# Designing a nanobody against a bacterial DUF2185 domain-containing protein

Target sequence: MLRRVTKLNSERRKDDSWPFRDPPEVAVFISKKILSGEEWIYCVTHDADDGAWQFHPASGFISEDDVSIVSLRTVYQLDPSIESLVDLPLGHMAWRETQRNSWEIQKNET

Starting nanobody: QVQLVESGGGLVQAEGSLRLSCLVSGDISGPIEPGWYRQAPGKQREFVARITNFGRIKYADSVRGRFTISKDNSKKTLYLQMGSLQPEDTAVYYCRLLRYREYWGQGTQVTVSS

Modelled complex:
């Protein structure tokens, strides 16, 4: 059996460990500055109206041209710390002062 | 320090229009969801409209189709274009900036007469 070219780290399937209830392919909103690494994920919203996830930078007044739509998997791969938000309820937001701080959770206006 | 300066309120006849403005000054960090709220005499303050950072817009059902919220990021100004005004729209209108730390203006009176 030819095994020397196949190093199988895959005996442990990592896909089975997807932490969110939403499928990995679900479309989410994110700043292009976060995708590029210029900014970090400061605030996450889980919208009550349509279940959308949004990932915001620390910058306040930003242009709509800064918006990108990607898969939730893409965001998770970029910043795995969002795993602590898998139970963030609809209509809530999470924010943090720095990328290393714990998330502060609060209810959005409904 | 953040300051909100509202303008554009006044007296208008039914079916008329007004445009409210909210000029924001000071240092703001973090995501903002600018919005408008209103309070009629003897009633609780109620939601009117808001914008997320990414431009998604929500309206209260009572104003949908008649009011338009917008912003100008370069001028740090939030707007509310109010059309087809009715006497029940009479209220003090407030702008608000952040969901986790509330900044409110002093309000601008809108009075709609028949």
């Amino acid at each position: 059996m030819l095994r020397r070219v196949t190093k199988l780290n895959s005996e442990r399937r990592k896909d089975d460990s997807w932490p969110f209830r939403d499928p990995p392919e679900v479309a989410v909103f994110i700043s292009k500055k976060i995708l590029s690494g210029e900014e970090w994920i400061y605030c996450v919203t889980h919208d009550a109206d349509d279940g959308a996830w949004q990932f915001h930078p620390a910058s306040g007044f930003i242009s709509e041209d800064d918006v990108s739509i990607v898969s939730l998997r893409t965001v998770y791969q970029l910043d795995p710390s969002i795993e602590s938000l898998v139970d963030l309820p609809l209509g809530h937001m999470a924010w943090r002062e720095t990328q290393r701080n714990s998330w502060e959770i609060q209810k959005n206006e409904t | 320090q953040v300051q909100l300066v509202e303008s554009g309120g006044g007296l208008v006849q039914a079916e008329g229009s007004l445009r409210l403005s909210c000029l924001v000054s000071g240092d703001i960090s973090g995501p903002i969801e600018p919005g408008w709220y209103r309070q009629a005499p003897g009633k609780q303050r109620e939601f009117v409209a808001r914008i997320t950072n990414f431009g998604r817009i929500k309206y209260a059902d009572s104003v949908r189709g008649r009011f338009t919220i917008s912003k100008d990021n370069s001028k740090k100004t939030l707007y509310l274009q109010m059309g087809s005004l009715q006497p029940e729209d009479t209220a003090v209108y407030y702008c608000r900036l952040l969901r986790y730390r509330e900044y409110w203006g002093q309000g601008t009176q809108v009075t709609v007469s028949s």

All structures and outcomes here were predicted by computer, and none was checked by experiment.

## 1. Position 32

Valine in place of Ile32 in CDR1 was predicted to weaken binding, so the starting design remained the current lead. Isoleucine had rested against target Phe61. The shorter valine may have supported that contact poorly, but the mutant could not be placed reliably.

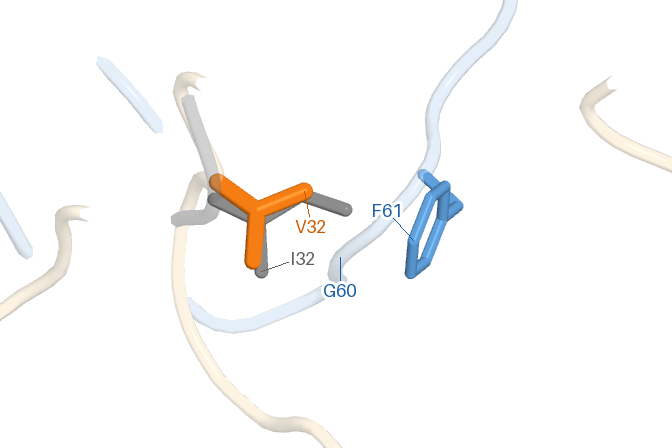
Valine in place of Ile32 near target Gly60 and Phe61, with the old side chain gray, the new one orange and the target blue. The close-ups each come from a single predicted structure, whose polar contacts are dashed; the text follows the consensus of the predictions, so the two can differ.

## 2. Positions 30, 32 and 99

Serine in place of Gly30, valine in place of Ile32 and proline in place of Arg99 together scored above the starting design, and this mutant became the current lead.

In CDR1, Ser30 traded a backbone hydrogen bond with target Ala58 for a bond to the Ser59 backbone, while Val32 settled against target Tyr42, Cys43 and His56. In CDR3, where arginine had only grazed the surface, proline's nonpolar ring met target Tyr42 and Trp95, and its backbone bonded to Gln106. Valine had been unfavorable alone, so its effect probably depended on its companions.

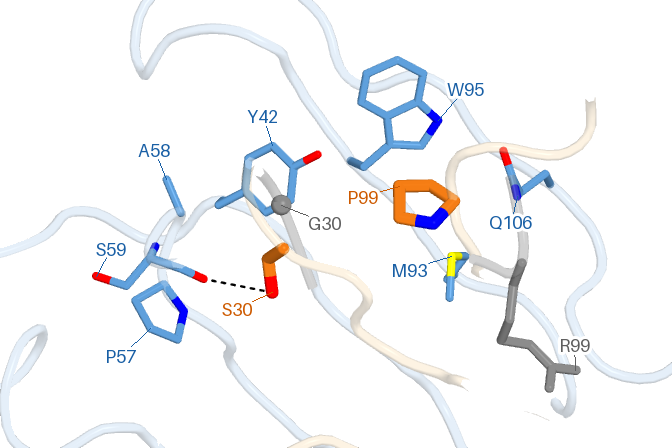
Serine in place of Gly30 and proline in place of Arg99, near target Tyr42, Ser59 and Trp95.

## 3. Positions 29 and 99

With methionine in place of Ser29 and tryptophan in place of Pro99, the modelled interaction got much weaker. No reliable arrangement emerged. Ser29 had bonded to target Gly60 through its backbone, whereas Pro99 had fitted against target Tyr42 and Trp95, where a bulky indole may have lacked room.

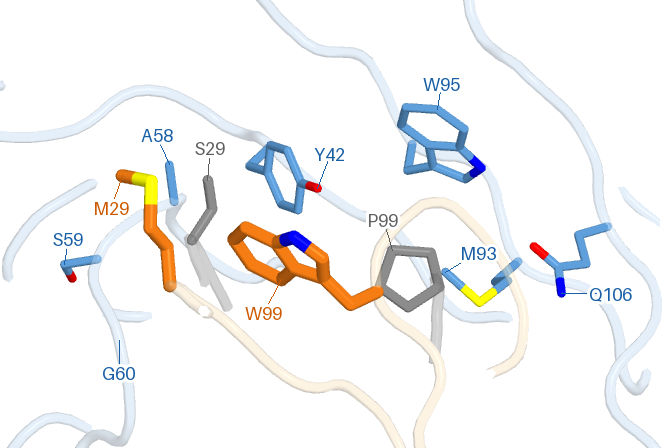
Methionine in place of Ser29 and tryptophan in place of Pro99, near target Gly60, Tyr42 and Trp95.

## 4. Positions 29, 56 and 101

Lysine in place of Ser29, histidine in place of Arg56 and leucine in place of Arg101 had a strongly negative predicted effect. Arg56 in CDR2 had formed salt bridges with target Asp47 and Asp50, which a shorter, mostly neutral histidine would struggle to keep. With the new geometry uncertain and three substitutions combined, this explanation was tentative.

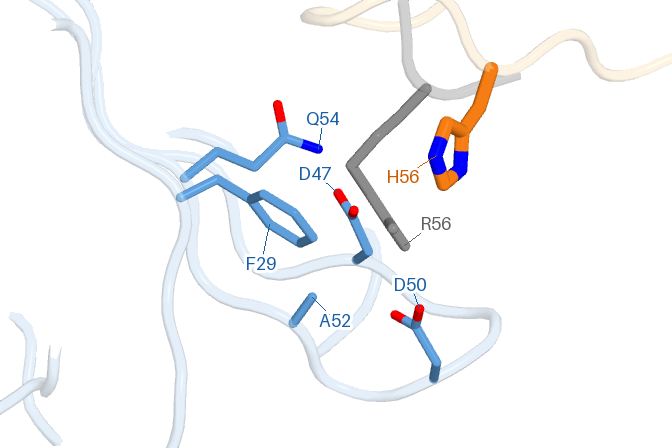
Histidine in place of Arg56, near target Phe29, Asp47 and Asp50.

## 5. Positions 54 and 99

The mutant with tyrosine in place of Phe54 and methionine in place of Pro99 scored below the current lead. Phe54 in CDR2 had lain across target strand residues including Phe29, Phe55 and Val67. Either the added hydroxyl or the loss of proline's rigidity could have mattered, but the model was too uncertain to tell.

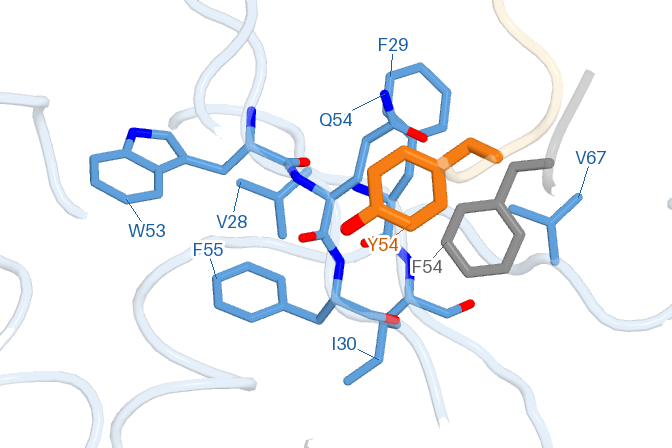
Tyrosine in place of Phe54, overlaid on the earlier design's pose near target Phe29, Phe55 and Val67.

## 6. Positions 31 and 101

Alanine in place of Pro31 and aspartate in place of Arg101 were together predicted to strengthen binding, and both were kept. Position 31 loosened its contact with target Gly60 and Phe61, as did position 101 with target Gln106. Elsewhere, binder Arg50 gained a salt bridge to target Asp47, and binder Phe47 reached target Thr110. The benefit may therefore have come from a shift in how the nanobody sat.

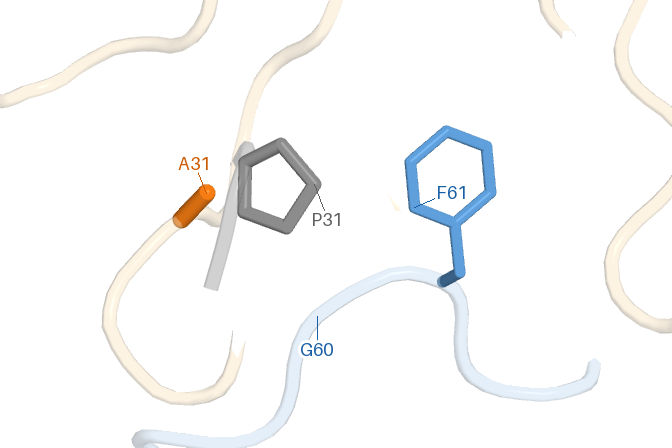
Alanine in place of Pro31, near target Gly60 and Phe61.

## 7. Position 99

Arginine in place of Pro99 was predicted to destabilize the complex severely. Proline's packing against target Tyr42 and Trp95 gave way to an ill-defined interface. The starting design had accommodated arginine here, so the revised loops had apparently come to depend on a compact, rigid residue.

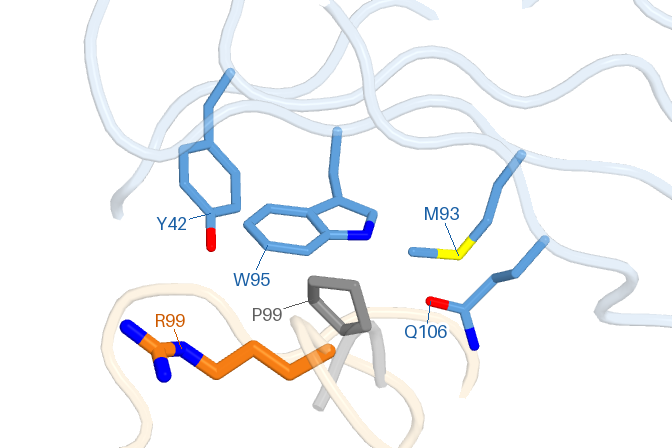
Arginine in place of Pro99, near target Tyr42, Met93 and Trp95.

## 8. Position 54

Tyrosine in place of Phe54, this time alone, scored about level with the current lead and was not adopted. The ring kept its contacts and added hydrogen bonds to the backbone of target Ser31 and Phe55, which perhaps only repaid the cost of stripping water from the hydroxyl. Methionine thus became the likelier cause of the decline in mutant 5.

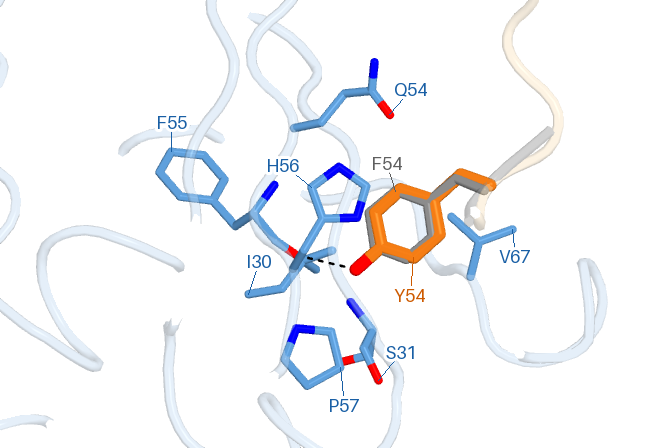
Tyrosine in place of Phe54, near target Ser31, Phe55 and His56.

## 9. Position 33

With isoleucine in place of Glu33 in CDR1, the modelled interaction got much stronger, and this mutant became the current lead. Isoleucine gave up a hydrogen bond to target Asn108 but stayed against Met93, whose nonpolar side chain probably suited it better than a carboxylate. Binder Arg50 now bonded to the backbone of target Asn108, and binder Val32 reached target Ala58.

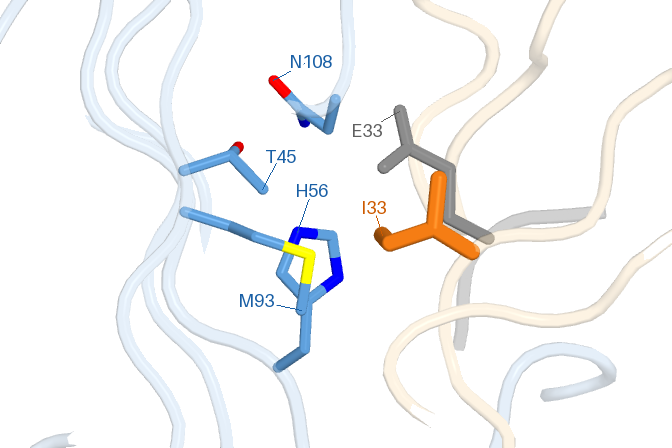
Isoleucine in place of Glu33, near target Met93 and Asn108.

## 10. Position 53

The predicted effect of glycine in place of Asn53 was strongly negative. This CDR2 asparagine had hydrogen-bonded to target His56 and the backbone of Ser59 and Phe61. Glycine, lacking a side chain, only brushed the surface and may also have loosened the binder's loop.

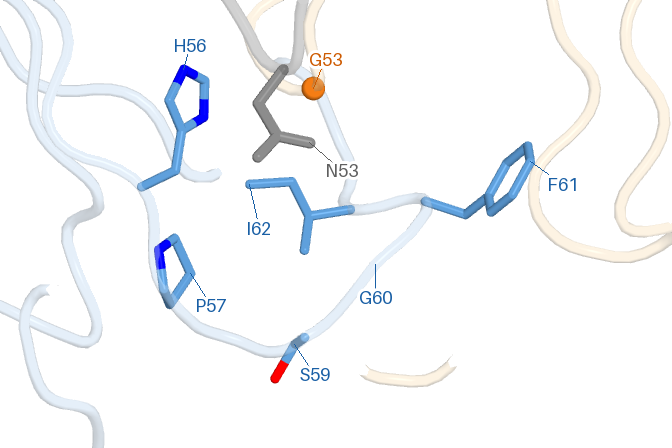
Glycine in place of Asn53, near target His56, Ser59 and Phe61.

## 11. Positions 32 and 56

Tyrosine in place of Val32, paired with threonine in place of Arg56, scored far below the current lead and yielded no trustworthy structure. Tyrosine may have crowded valine's site beside target Tyr42, Cys43 and His56, while uncharged threonine could not replace the salt bridges to target Asp47 and Asp50.

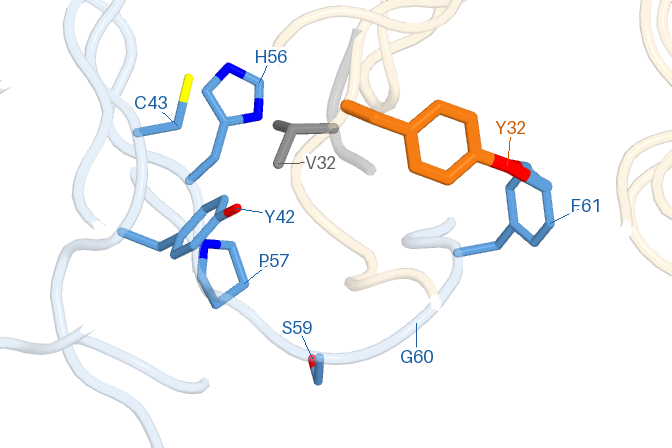
Tyrosine in place of Val32, near target Tyr42, Cys43 and His56.

## 12. Positions 31, 53 and 99

Valine in place of Ala31, glycine in place of Asn53 and serine in place of Pro99 were predicted to weaken binding greatly. Val31 reached target Tyr42, His56 and Trp95, but binder Val32 left target Tyr42 and Cys43. Ser99 scarcely met target Trp95, and the Asn53 hydrogen bonds vanished. Since glycine alone had been costly, the roles of the other substitutions remained unclear.

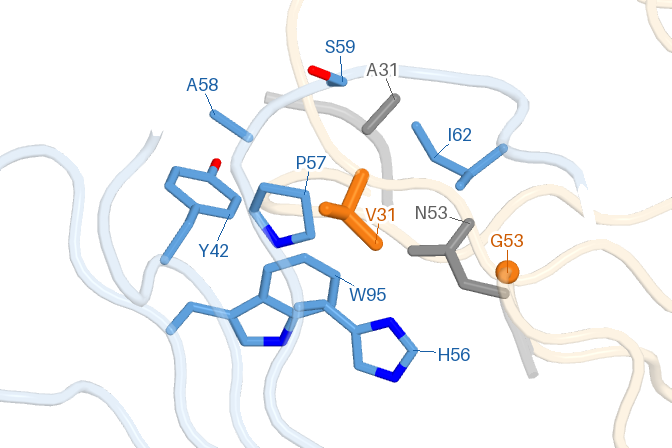
Glycine in place of Asn53 and valine in place of Ala31, near target Tyr42, His56 and Trp95.

## 13. Positions 28, 30 and 54

Combining valine in place of Ile28, threonine in place of Ser30 and isoleucine in place of Phe54 made the modelled interaction much weaker. Thr30 preserved the backbone bond to target Tyr42. However, Val28 hardly reached target Phe61, and Ile54 lost target Ser31, Gln54 and Phe55, suggesting that the smaller side chains covered too little surface.

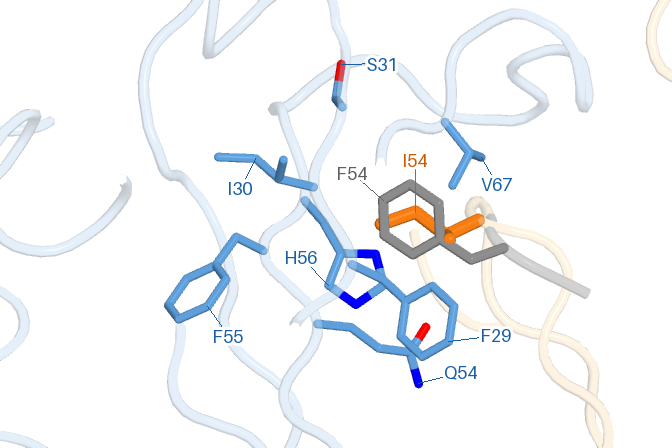
Isoleucine in place of Phe54, near target Phe29, Gln54 and Phe55.

## 14. Positions 28, 50 and 53

Valine in place of Ile28, methionine in place of Arg50 and glycine in place of Asn53 were predicted to destabilize the complex sharply. Met50 touched target Asn108 and Glu109 but lacked arginine's salt bridges to Asp47 and Glu109. Val28 again made little contact with target Phe61. Losing binder Asn53 might by itself have explained the result.

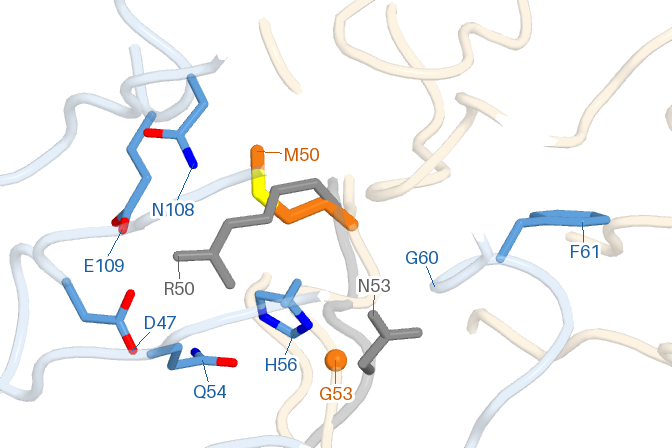
Glycine in place of Asn53 and methionine in place of Arg50, near target Asp47, His56 and Glu109.

## 15. Positions 33 and 58

Leucine in place of Ile33 with histidine in place of Lys58 had a large negative predicted effect. Leucine retained target Met93 and added Thr45 and Asn108, while histidine in CDR2 reduced the salt bridge with target Asp49 to a hydrogen bond. Binder Asn53 also lost its bond to target His56. These losses may have outweighed the extra packing.

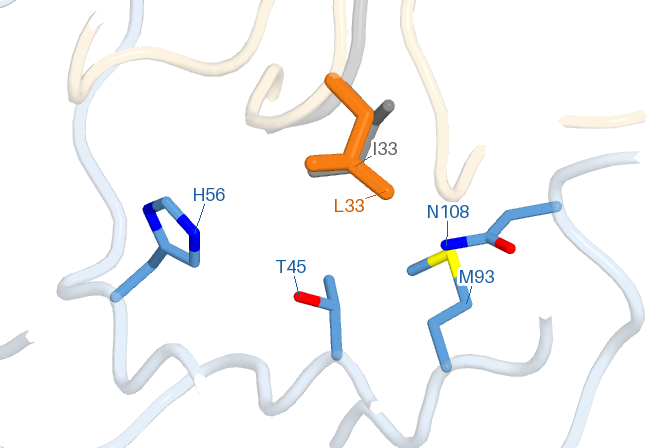
Leucine in place of Ile33, near target Thr45, Met93 and Asn108.

## 16. Positions 56, 97 and 99

The mutant with tryptophan in place of Arg56 and valine in place of both Leu97 and Pro99 scored far below the current lead. Its contacts could not be assigned reliably. It removed a positive charge facing target Asp47 and Asp50 and altered CDR3 residues that had met target Phe61 and Trp95, so several causes were plausible.

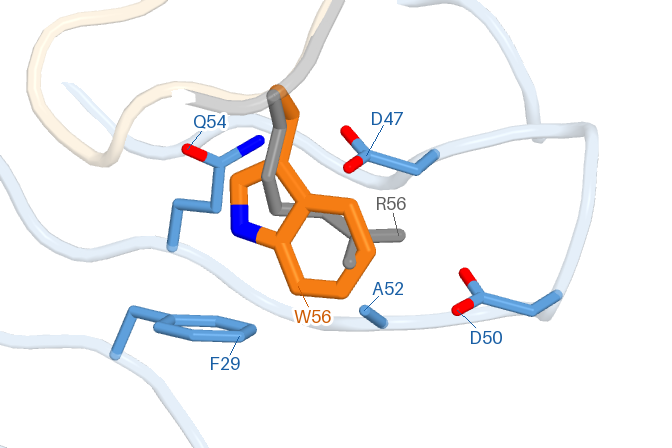
Tryptophan in place of Arg56, overlaid on the earlier design's pose near target Phe29, Asp47 and Asp50.

## What the predictions favored

Mutant 9 was the best overall and scored far above the starting design. It carried the new residues Ser30, Ala31, Val32, Ile33, Pro99 and Asp101, and its interface was modelled with confidence.

Final nanobody: QVQLVESGGGLVQAEGSLRLSCLVSGDISSAVIPGWYRQAPGKQREFVARITNFGRIKYADSVRGRFTISKDNSKKTLYLQMGSLQPEDTAVYYCRLLPYDEYWGQGTQVTVSS

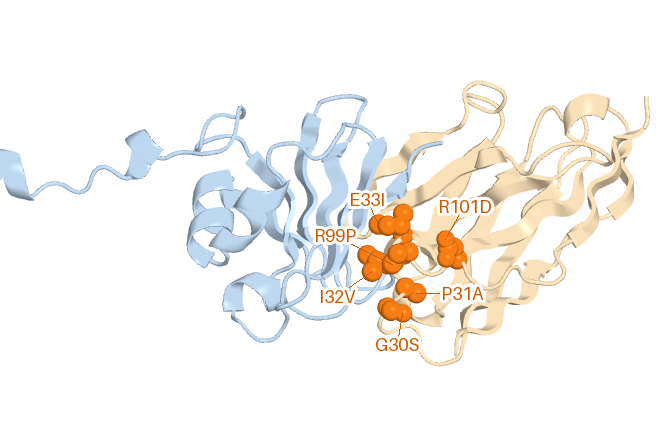
The final complex, with the target pale blue, the binder pale orange and the substituted side chains as orange spheres.

The predictions favored compact nonpolar residues facing target Tyr42, Met93 and Trp95, namely binder Val32, Ile33 and Pro99. Single substitutions supported the latter two. Around target Phe61, packing came from binder Ile28, Leu97 and nearby framework residues.

In CDR2, the preferred pattern was a hydrogen-bonding asparagine at 53 and an aromatic ring, phenylalanine or tyrosine, at 54. Positive side chains at 50, 56 and 58 complemented target Asp47, Asp49, Asp50 and Glu109, although they were only ever replaced alongside other substitutions.

The models argued most directly against glycine at binder position 53, glutamate at 33 and arginine at 99. Evidence from combined substitutions also suggested avoiding bulky rings at 32 or 99, loss of the ring at 54 and removal of the CDR2 positive charges.